Antibody Fv variants against a MafI family immunity protein

The target is a MafI family immunity protein from Bacillales.

Target sequence: MNLNILLKEIVRNITNLPLKDEKDILEFIEHEEWGLALETICSVIEQEDITIDKDIFSKIEEAGIYMEMDKSLWEGISKQIR

Starting Fv, with heavy (H:) and light (L:) chains each numbered sequentially: VH: QITLKESGPTLVKPTQTLTLTCTVSGFSLTDGNVHWIRQPPGKALEWLGVILSNDVKYYNAAFMSRLTITKDNSKNQVVLTMNNMDPVDTATYYCARILKGKQPFAYWGQGTLVTVSS VL: DIQMTQSPSSLSASVGDRVTITCKASQDISRSLAWYQQKPGKAPKLLIYDASKLHTGVPDRFSGSGYGTDFTFTISSLQPEDIATYFCQQVLILPPTFGQGTKLEIK

Here is the predicted structure of the unmutated complex.
């Protein structure tokens, strides 16, 4: 597991991610704020009504479980899977 | 209060299979991950692997061929199985849990010394 | 795998002394480093994470600094209860890897 690689893959494969949010998330990853990066990813997907594929959701879930974060963080965006 | 406690045999003969049990309390194995780490006498700690709350497992490549981690959520138990033990596998074995949202190990069992000797 | 190398292997100091231990990573780990204290016969205790942040309940005489490959752990004024082995850990990638430890004694 490499959280830098996993989180960067998630960010790079989200279509229509606002450029400001992408920059902020990548900055969090570079400073090892992985939990904050994932929280921001999930928040932006929900707030911007972004549709994601099953592969990206699975990676979000993997990262969250691996970091022992609360599953409520990503459960709400499961309805935004195409 | 999060606690972890290792149990199992303290003496194993070469070629035998080691089975250790980590009993946890203060969290559910459906919500938390458990890592296994060992320390040979006088040497650095070695990470062995982790079982995630969803049963996904990661193993250290150096041990992957002979290492299995399983769990029973209802018994609050995580089980380490290591085949083909050798005297170089003599170590104190720990189960541990990370600091949430970070990666270092904030919660450790007391450890159990396993001696591999004929 | 990322190798973690500590200096010195052992150290003797007097109560009240400033103690410094270093840790070097074989590649850039940014600030993804933790420090542990381990007393004989006991499990490791987390002291510092993210290179410089004190874990809850850790006395402020313990501190850490560094970024990239070179890291420093400091005890500002050594106390008798600080006799232990200290070691670093990188947490950037699997497998997490540990320094060999520095045994600290009171002379």
């Amino acid at each position: 597991m490499n959280l830098n690689i996993l989180l960067k893959e998630i960010v790079r494969n989200i279509t229509n991610l606002p450029l400001k949010d992408e920059k902020d998330i990548l900055e969090f990853i570079e400073h090892e704020e992985w939990g904050l990066a994932l929280e921001t990813i999930c928040s932006v997907i929900e707030q911007e009504d972004i549709t994601i594929d099953k592969d990206i959701f699975s990676k979000i879930e993997e990262a969250g479980i691996y970091m022992e974060m609360d599953k409520s963080l990503w459960e709400g965006i499961s309805k935004q899977i195409r | 209060q999060i606690t972890l406690k290792e149990s199992g045999p303290t003496l194993v003969k070469p070629t035998q299979t080691l089975t250790l049990t980590c009993t946890v309390s203060g969290f559910s194995l459906t919500d938390g991950n458990v890592h296994w780490i060992r320390q040979p006498p006088g040497k650095a700690l070695e990470w062995l692997g982790v079982i995630l709350s969803n049963d996904v497992k990661y193993y250290n490549a150096a041990f992957m061929s002979r290492l299995t981690i399983t769990k029973d959520n209802s018994k609050n138990q995580v089980v380490l199985t290591m085949n083909n033990m050798d005297p170089v596998d003599t170590a104190t074995y720990y189960c541990a849990r990370i600091l949430k949202g970070k990666q270092p190990f904030a919660y450790w069992g007391q450890g159990t010394l396993v001696t591999v000797s004929s | 795998d990322i190798q973690m190398t500590q200096s010195p292997s052992s150290l003797s100091a007097s109560v009240g002394d400033r103690v410094t231990i270093t840790c070097k990573a074989s590649q850039d780990i940014s600030r993804s480093l933790a420090w542990y204290q381990q007393k004989p016969g006991k499990a490791p205790k987390l002291l510092i994470y993210d290179a410089s942040k004190l874990h809850t309940g850790v006395p402020d005489r313990f501190s850490g600094s560094g970024y990239g490959t070179d890291f420093t752990f400091t005890i500002s004024s050594l106390q008798p209860e600080d006799i232990a082995t200290y070691f670093c850990q990188q947490v950037l990638i699997l497998p997490p890897t540990f320094g060999q430890g520095t045994k600290l004694e009171i002379k």

All structures and binding effects here are computed predictions, not laboratory measurements.

1. Substitutions H:Y58V and L:I93P are predicted to fall far below the starting Fv, our first template. In the template, H:Y58 hydrogen-bonds to target E62 and L:I93 rests against N2 (unprefixed residues are the target's). Valine cannot make that bond, and proline restricts the loop backbone. Either could be responsible, but the variant yields no reliable bound structure to inspect. The template stays.

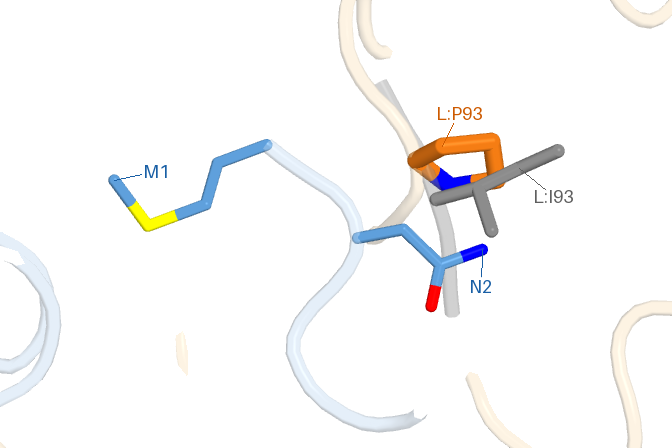
L:I93P beside target M1 and N2, with the old side chain gray, the new one orange and target residues blue. Each close-up shows one of several predicted models, with close polar atoms joined by dashes; some don't hold up in repeat predictions, and the text doesn't count them.

2. H:G32K with H:R97H is predicted to be a wash, so the template stays. H:R97 forms a salt bridge with E68, which histidine replaces with a hydrogen bond. The new H:K32 lies against E68 and bonds to its backbone, and the H:T30 backbone gains a bond to K71. These additions may offset the lost charge pair.

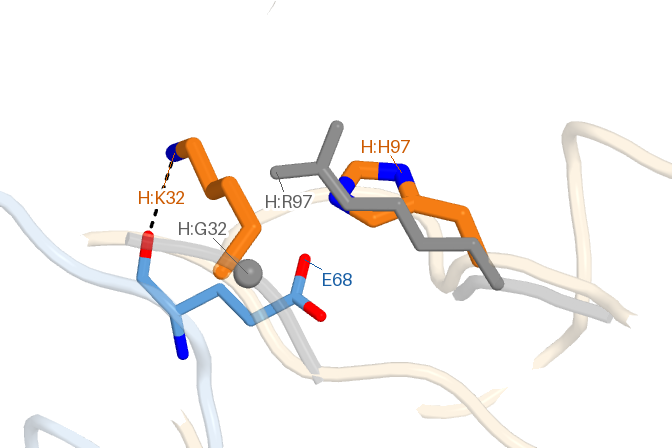
H:R97H and H:G32K beside target E68.

3. The variant with H:L52I and H:G101M is modelled to bind far less tightly than the template, and is dropped. H:L52 normally covers I65 and Y66, while H:G101 pairs backbone to backbone with M67. Such a close approach may leave no room for methionine, but the variant cannot be placed with confidence and the two effects are not separated.

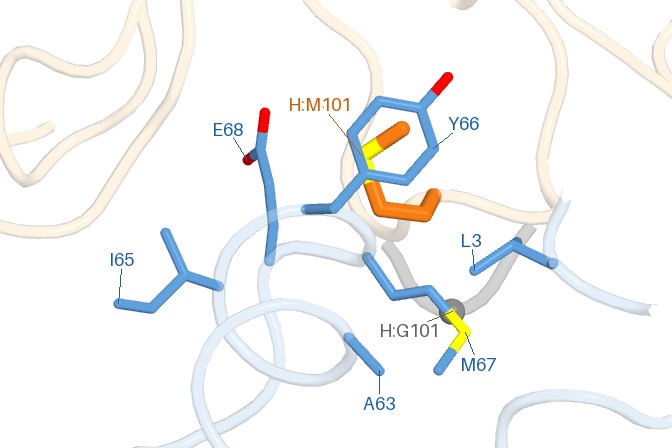
H:G101M laid onto the template's pose, near target I65, Y66, M67 and E68.

4. The takeaway for H:S53A with H:R97G is that predicted binding deteriorates sharply. H:S53 only grazes I65, whereas H:R97 supplies both packing and a countercharge to E68. Losing arginine is therefore the likelier cause, though no dependable complex emerges to confirm it. Neither substitution is kept.

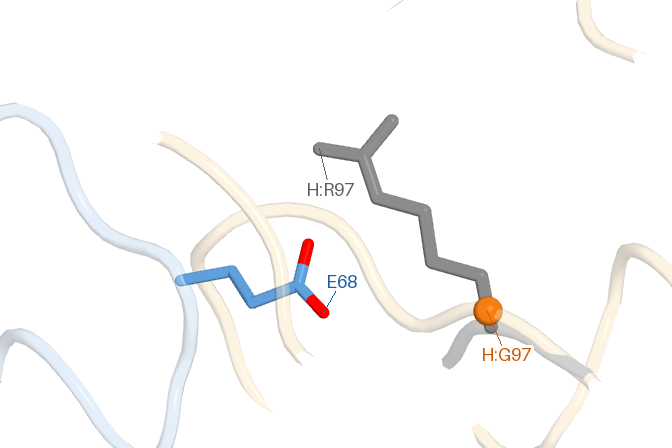
H:R97G laid onto the template's pose, near target E68.

5. Substitutions H:K100P and H:Q103N roughly match the template in predicted binding, and are not adopted. H:Q103 touches L3, W34 and Y66, while the shorter asparagine reaches only W34. Meanwhile, proline settles against E68, which H:K100 only brushes. A gain at one position may balance a loss at the other.

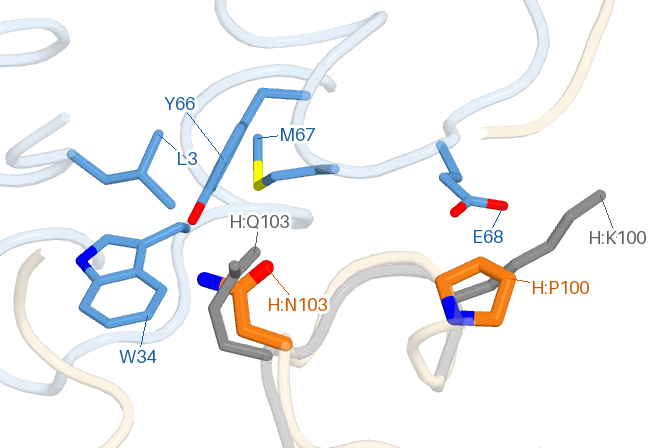
H:Q103N and H:K100P with target L3, W34, Y66, M67 and E68.

6. H:N33S is a predicted impairment, and is dropped. The asparagine side chain hydrogen-bonds to the backbone of I65 and Y66. Serine preserves the contacts with E68 but loses both of those bonds, probably because its short hydroxyl side chain cannot reach as the amide does.

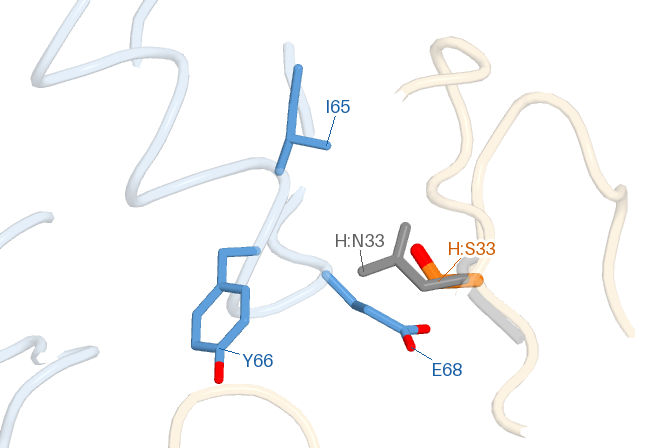
H:N33S with target I65, Y66 and E68.

7. The L:S32R variant is expected to bind about as tightly as the template, which stays. Serine hardly reaches E32 and W34, and arginine lies against both. L:R31 also gains a salt bridge to E33, and H:V56 meets E62. However, H:K102 loses its own bridge to E33, and H:Q103 loses L3 and Y66. The larger residue seems to redistribute contacts without net benefit.

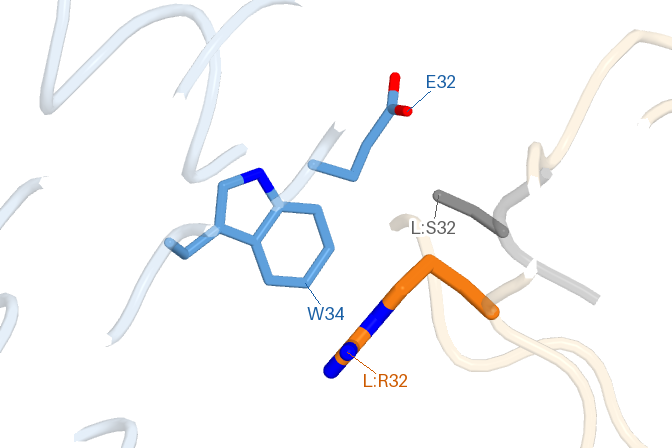
L:S32R with target E32 and W34.

8. For H:Q103V with L:S32A, predicted binding improves. Valine gives up glutamine's contact with L3 but keeps W34 and Y66, and a compact nonpolar group plausibly suits these aromatic rings better than an amide. Alanine, like serine, only skims E32 and W34. Elsewhere, the H:T30 backbone gains a hydrogen bond to K71. Neither substitution can be credited alone, and both enter the new template.

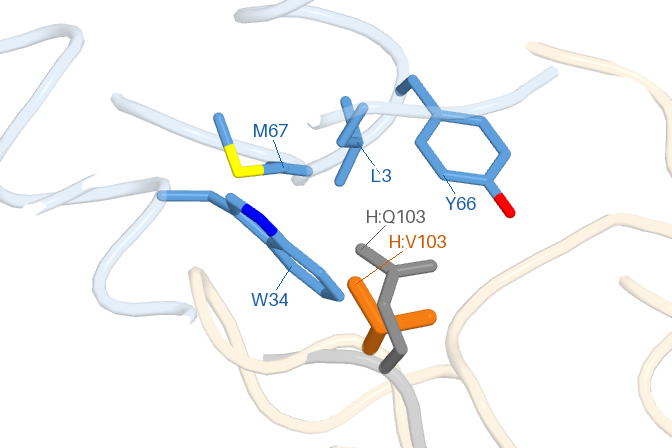
H:Q103V with target L3, W34, Y66 and M67.

9. Substitution L:S30G is computed to outperform the template, and is carried forward. The serine hydrogen bond to E32 disappears, yet nearby L:A32 now presses against W34. Glycine may let the first light-chain loop settle closer to the tryptophan. A hydrogen bond can be worth little when water could satisfy the same groups.

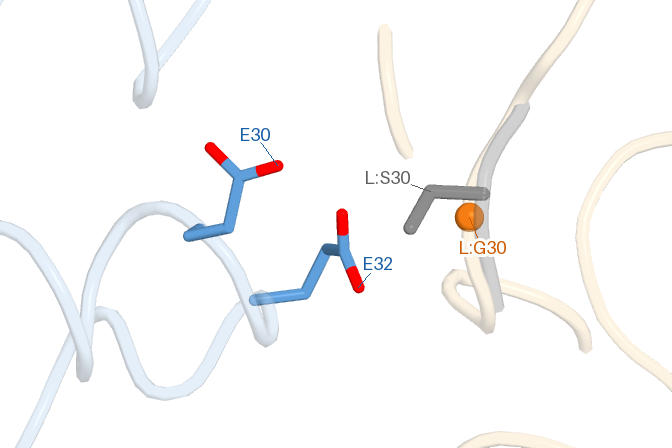
L:S30G with target E30 and E32.

10. L:P95N comes out as a predicted wash. Neither proline nor asparagine makes a lasting contact with the target, which suggests that the loop tolerates this exchange. The template keeps proline.

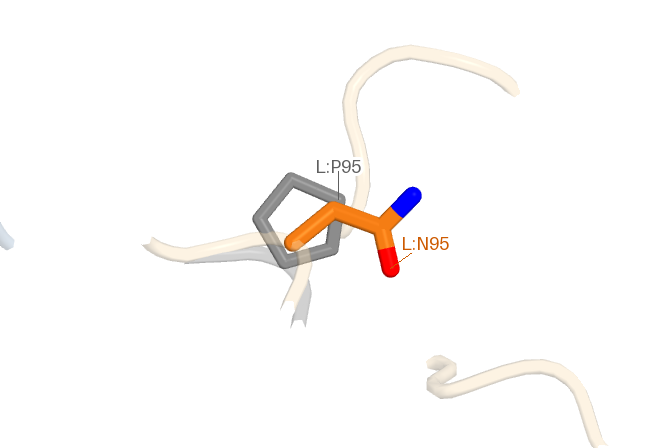
L:P95N, with no target residue close enough to be drawn.

11. The variant with H:R97L and H:V103Y is predicted to bind far less tightly than the template, and is discarded. Leucine cannot form the salt bridge to E68, and tyrosine may crowd the space where valine meets W34 and Y66. Without a trustworthy bound structure, both explanations remain inferences. As in variant 4, a large loss accompanies the removal of polar groups from the H:97 side chain.

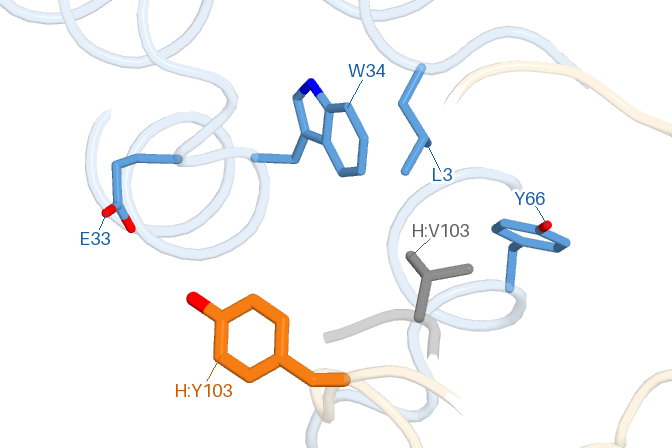
H:V103Y laid onto the template's pose, near target L3, E33, W34 and Y66.

12. The takeaway for H:L52I alone is that computed binding deteriorates greatly, so leucine stays. Both isomers sit against I65, and the contacts do not explain the loss. Branching closer to the backbone may fit poorly here. This also warns us against blaming variant 3 solely on H:G101M.

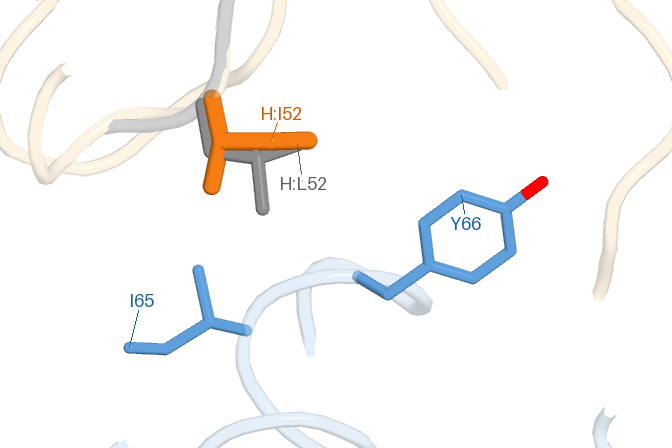
H:L52I with target I65 and Y66.

13. Substitution H:L52F is predicted to underperform the template by a wide margin, and is dropped. Phenylalanine extends the packing from I65 to M1 and Y66, but H:N33 loses its hydrogen bond to the Y66 backbone. The ring may gain contact at the expense of that neighboring bond. Together with variant 12, this suggests that H:52 needs leucine's shape as well as its hydrophobicity.

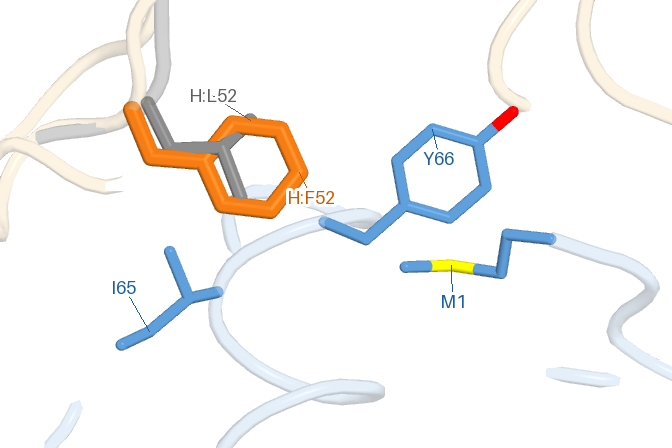
H:L52F with target M1, I65 and Y66.

14. L:R31E with L:L94Y is a large predicted impairment, and the template stays. L:R31 forms a salt bridge with E33, lies along E32 and E33, and bonds to the backbone of target H31. Glutamate retains only the bond from its own backbone to E32, and puts a negative charge beside both acidic residues. L:Y94 preserves leucine's contacts with M1 and Y66, so repulsion is the likelier cause, although it is not tested alone.

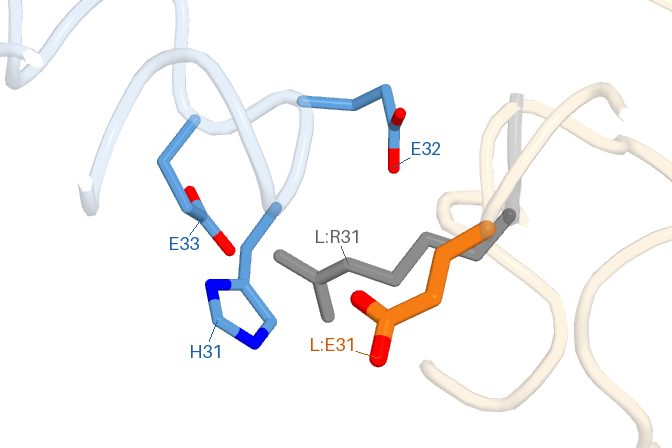
L:R31E with target H31, E32 and E33.

15. The variant with L:R31K and L:I93D is modelled to bind more tightly than the template, and replaces it. Lysine no longer packs against E33 but keeps the salt bridge, along with the hydrogen bonds to target H31 and E32. Aspartate, like isoleucine, makes only glancing contact with M1 and N2. Elsewhere, H:K102 loses its bridge to E33 and L:L94 loses contact with Y66. These changes do not explain the gain, which belongs to the pair.

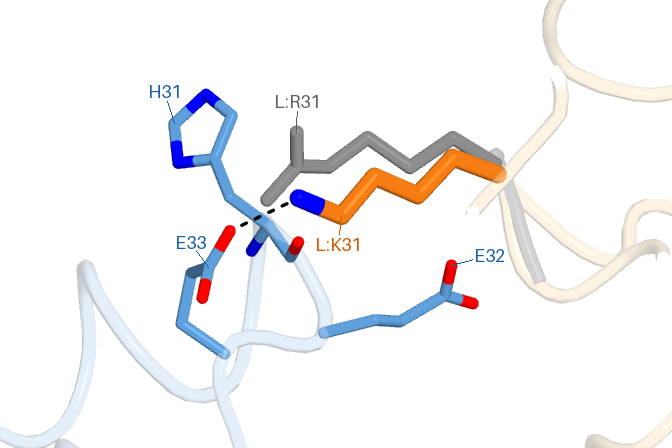
L:R31K with target H31, E32 and E33.

The best design overall is variant 15, which carries H:Q103V, L:S30G, L:R31K, L:S32A and L:I93D. It is predicted to bind far better than the starting Fv, and its interface is modelled with confidence.

Final sequence: VH: QITLKESGPTLVKPTQTLTLTCTVSGFSLTDGNVHWIRQPPGKALEWLGVILSNDVKYYNAAFMSRLTITKDNSKNQVVLTMNNMDPVDTATYYCARILKGKVPFAYWGQGTLVTVSS VL: DIQMTQSPSSLSASVGDRVTITCKASQDIGKALAWYQQKPGKAPKLLIYDASKLHTGVPDRFSGSGYGTDFTFTISSLQPEDIATYFCQQVLDLPPTFGQGTKLEIK

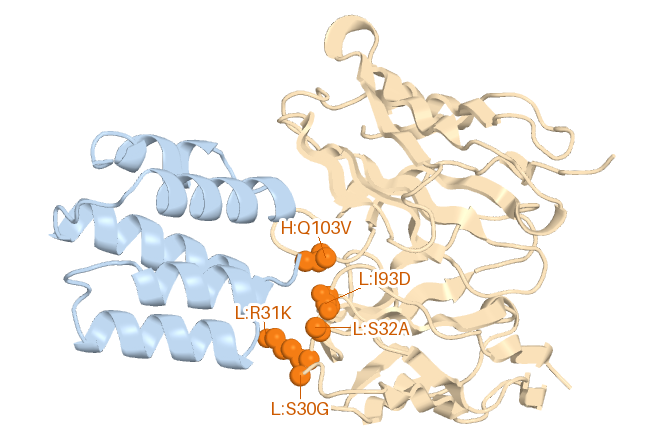
The whole final complex, with the target pale blue, the binder pale orange and side chains that differ from the start as orange spheres.

Against this target, the predictions favor positive charges facing the acidic residues: arginine at H:97 for E68, and lysine or arginine at L:31 for E33. Histidine at H:97 is tolerated alongside H:G32K. Along I65 to E68, they favor a precise fit, with asparagine at H:33 bonding to the target backbone and leucine at H:52 against I65. The best design also retains H:Y58 for its hydrogen bond to E62, and the backbone pairings of H:G101 with M67 and L:L94 with M1.

Around W34 and Y66, the predictions favor compact nonpolar side chains, valine at H:103 together with alanine at L:32, and glycine nearby at L:30. Aspartate at the peripheral L:93 is favored in combination with L:K31. The clearest things to avoid are isoleucine or phenylalanine at H:52 and serine at H:33. Paired substitutions argue, less directly, against an acid at L:31, glycine or leucine at H:97, added bulk at H:101 or H:103, and H:Y58V with L:I93P.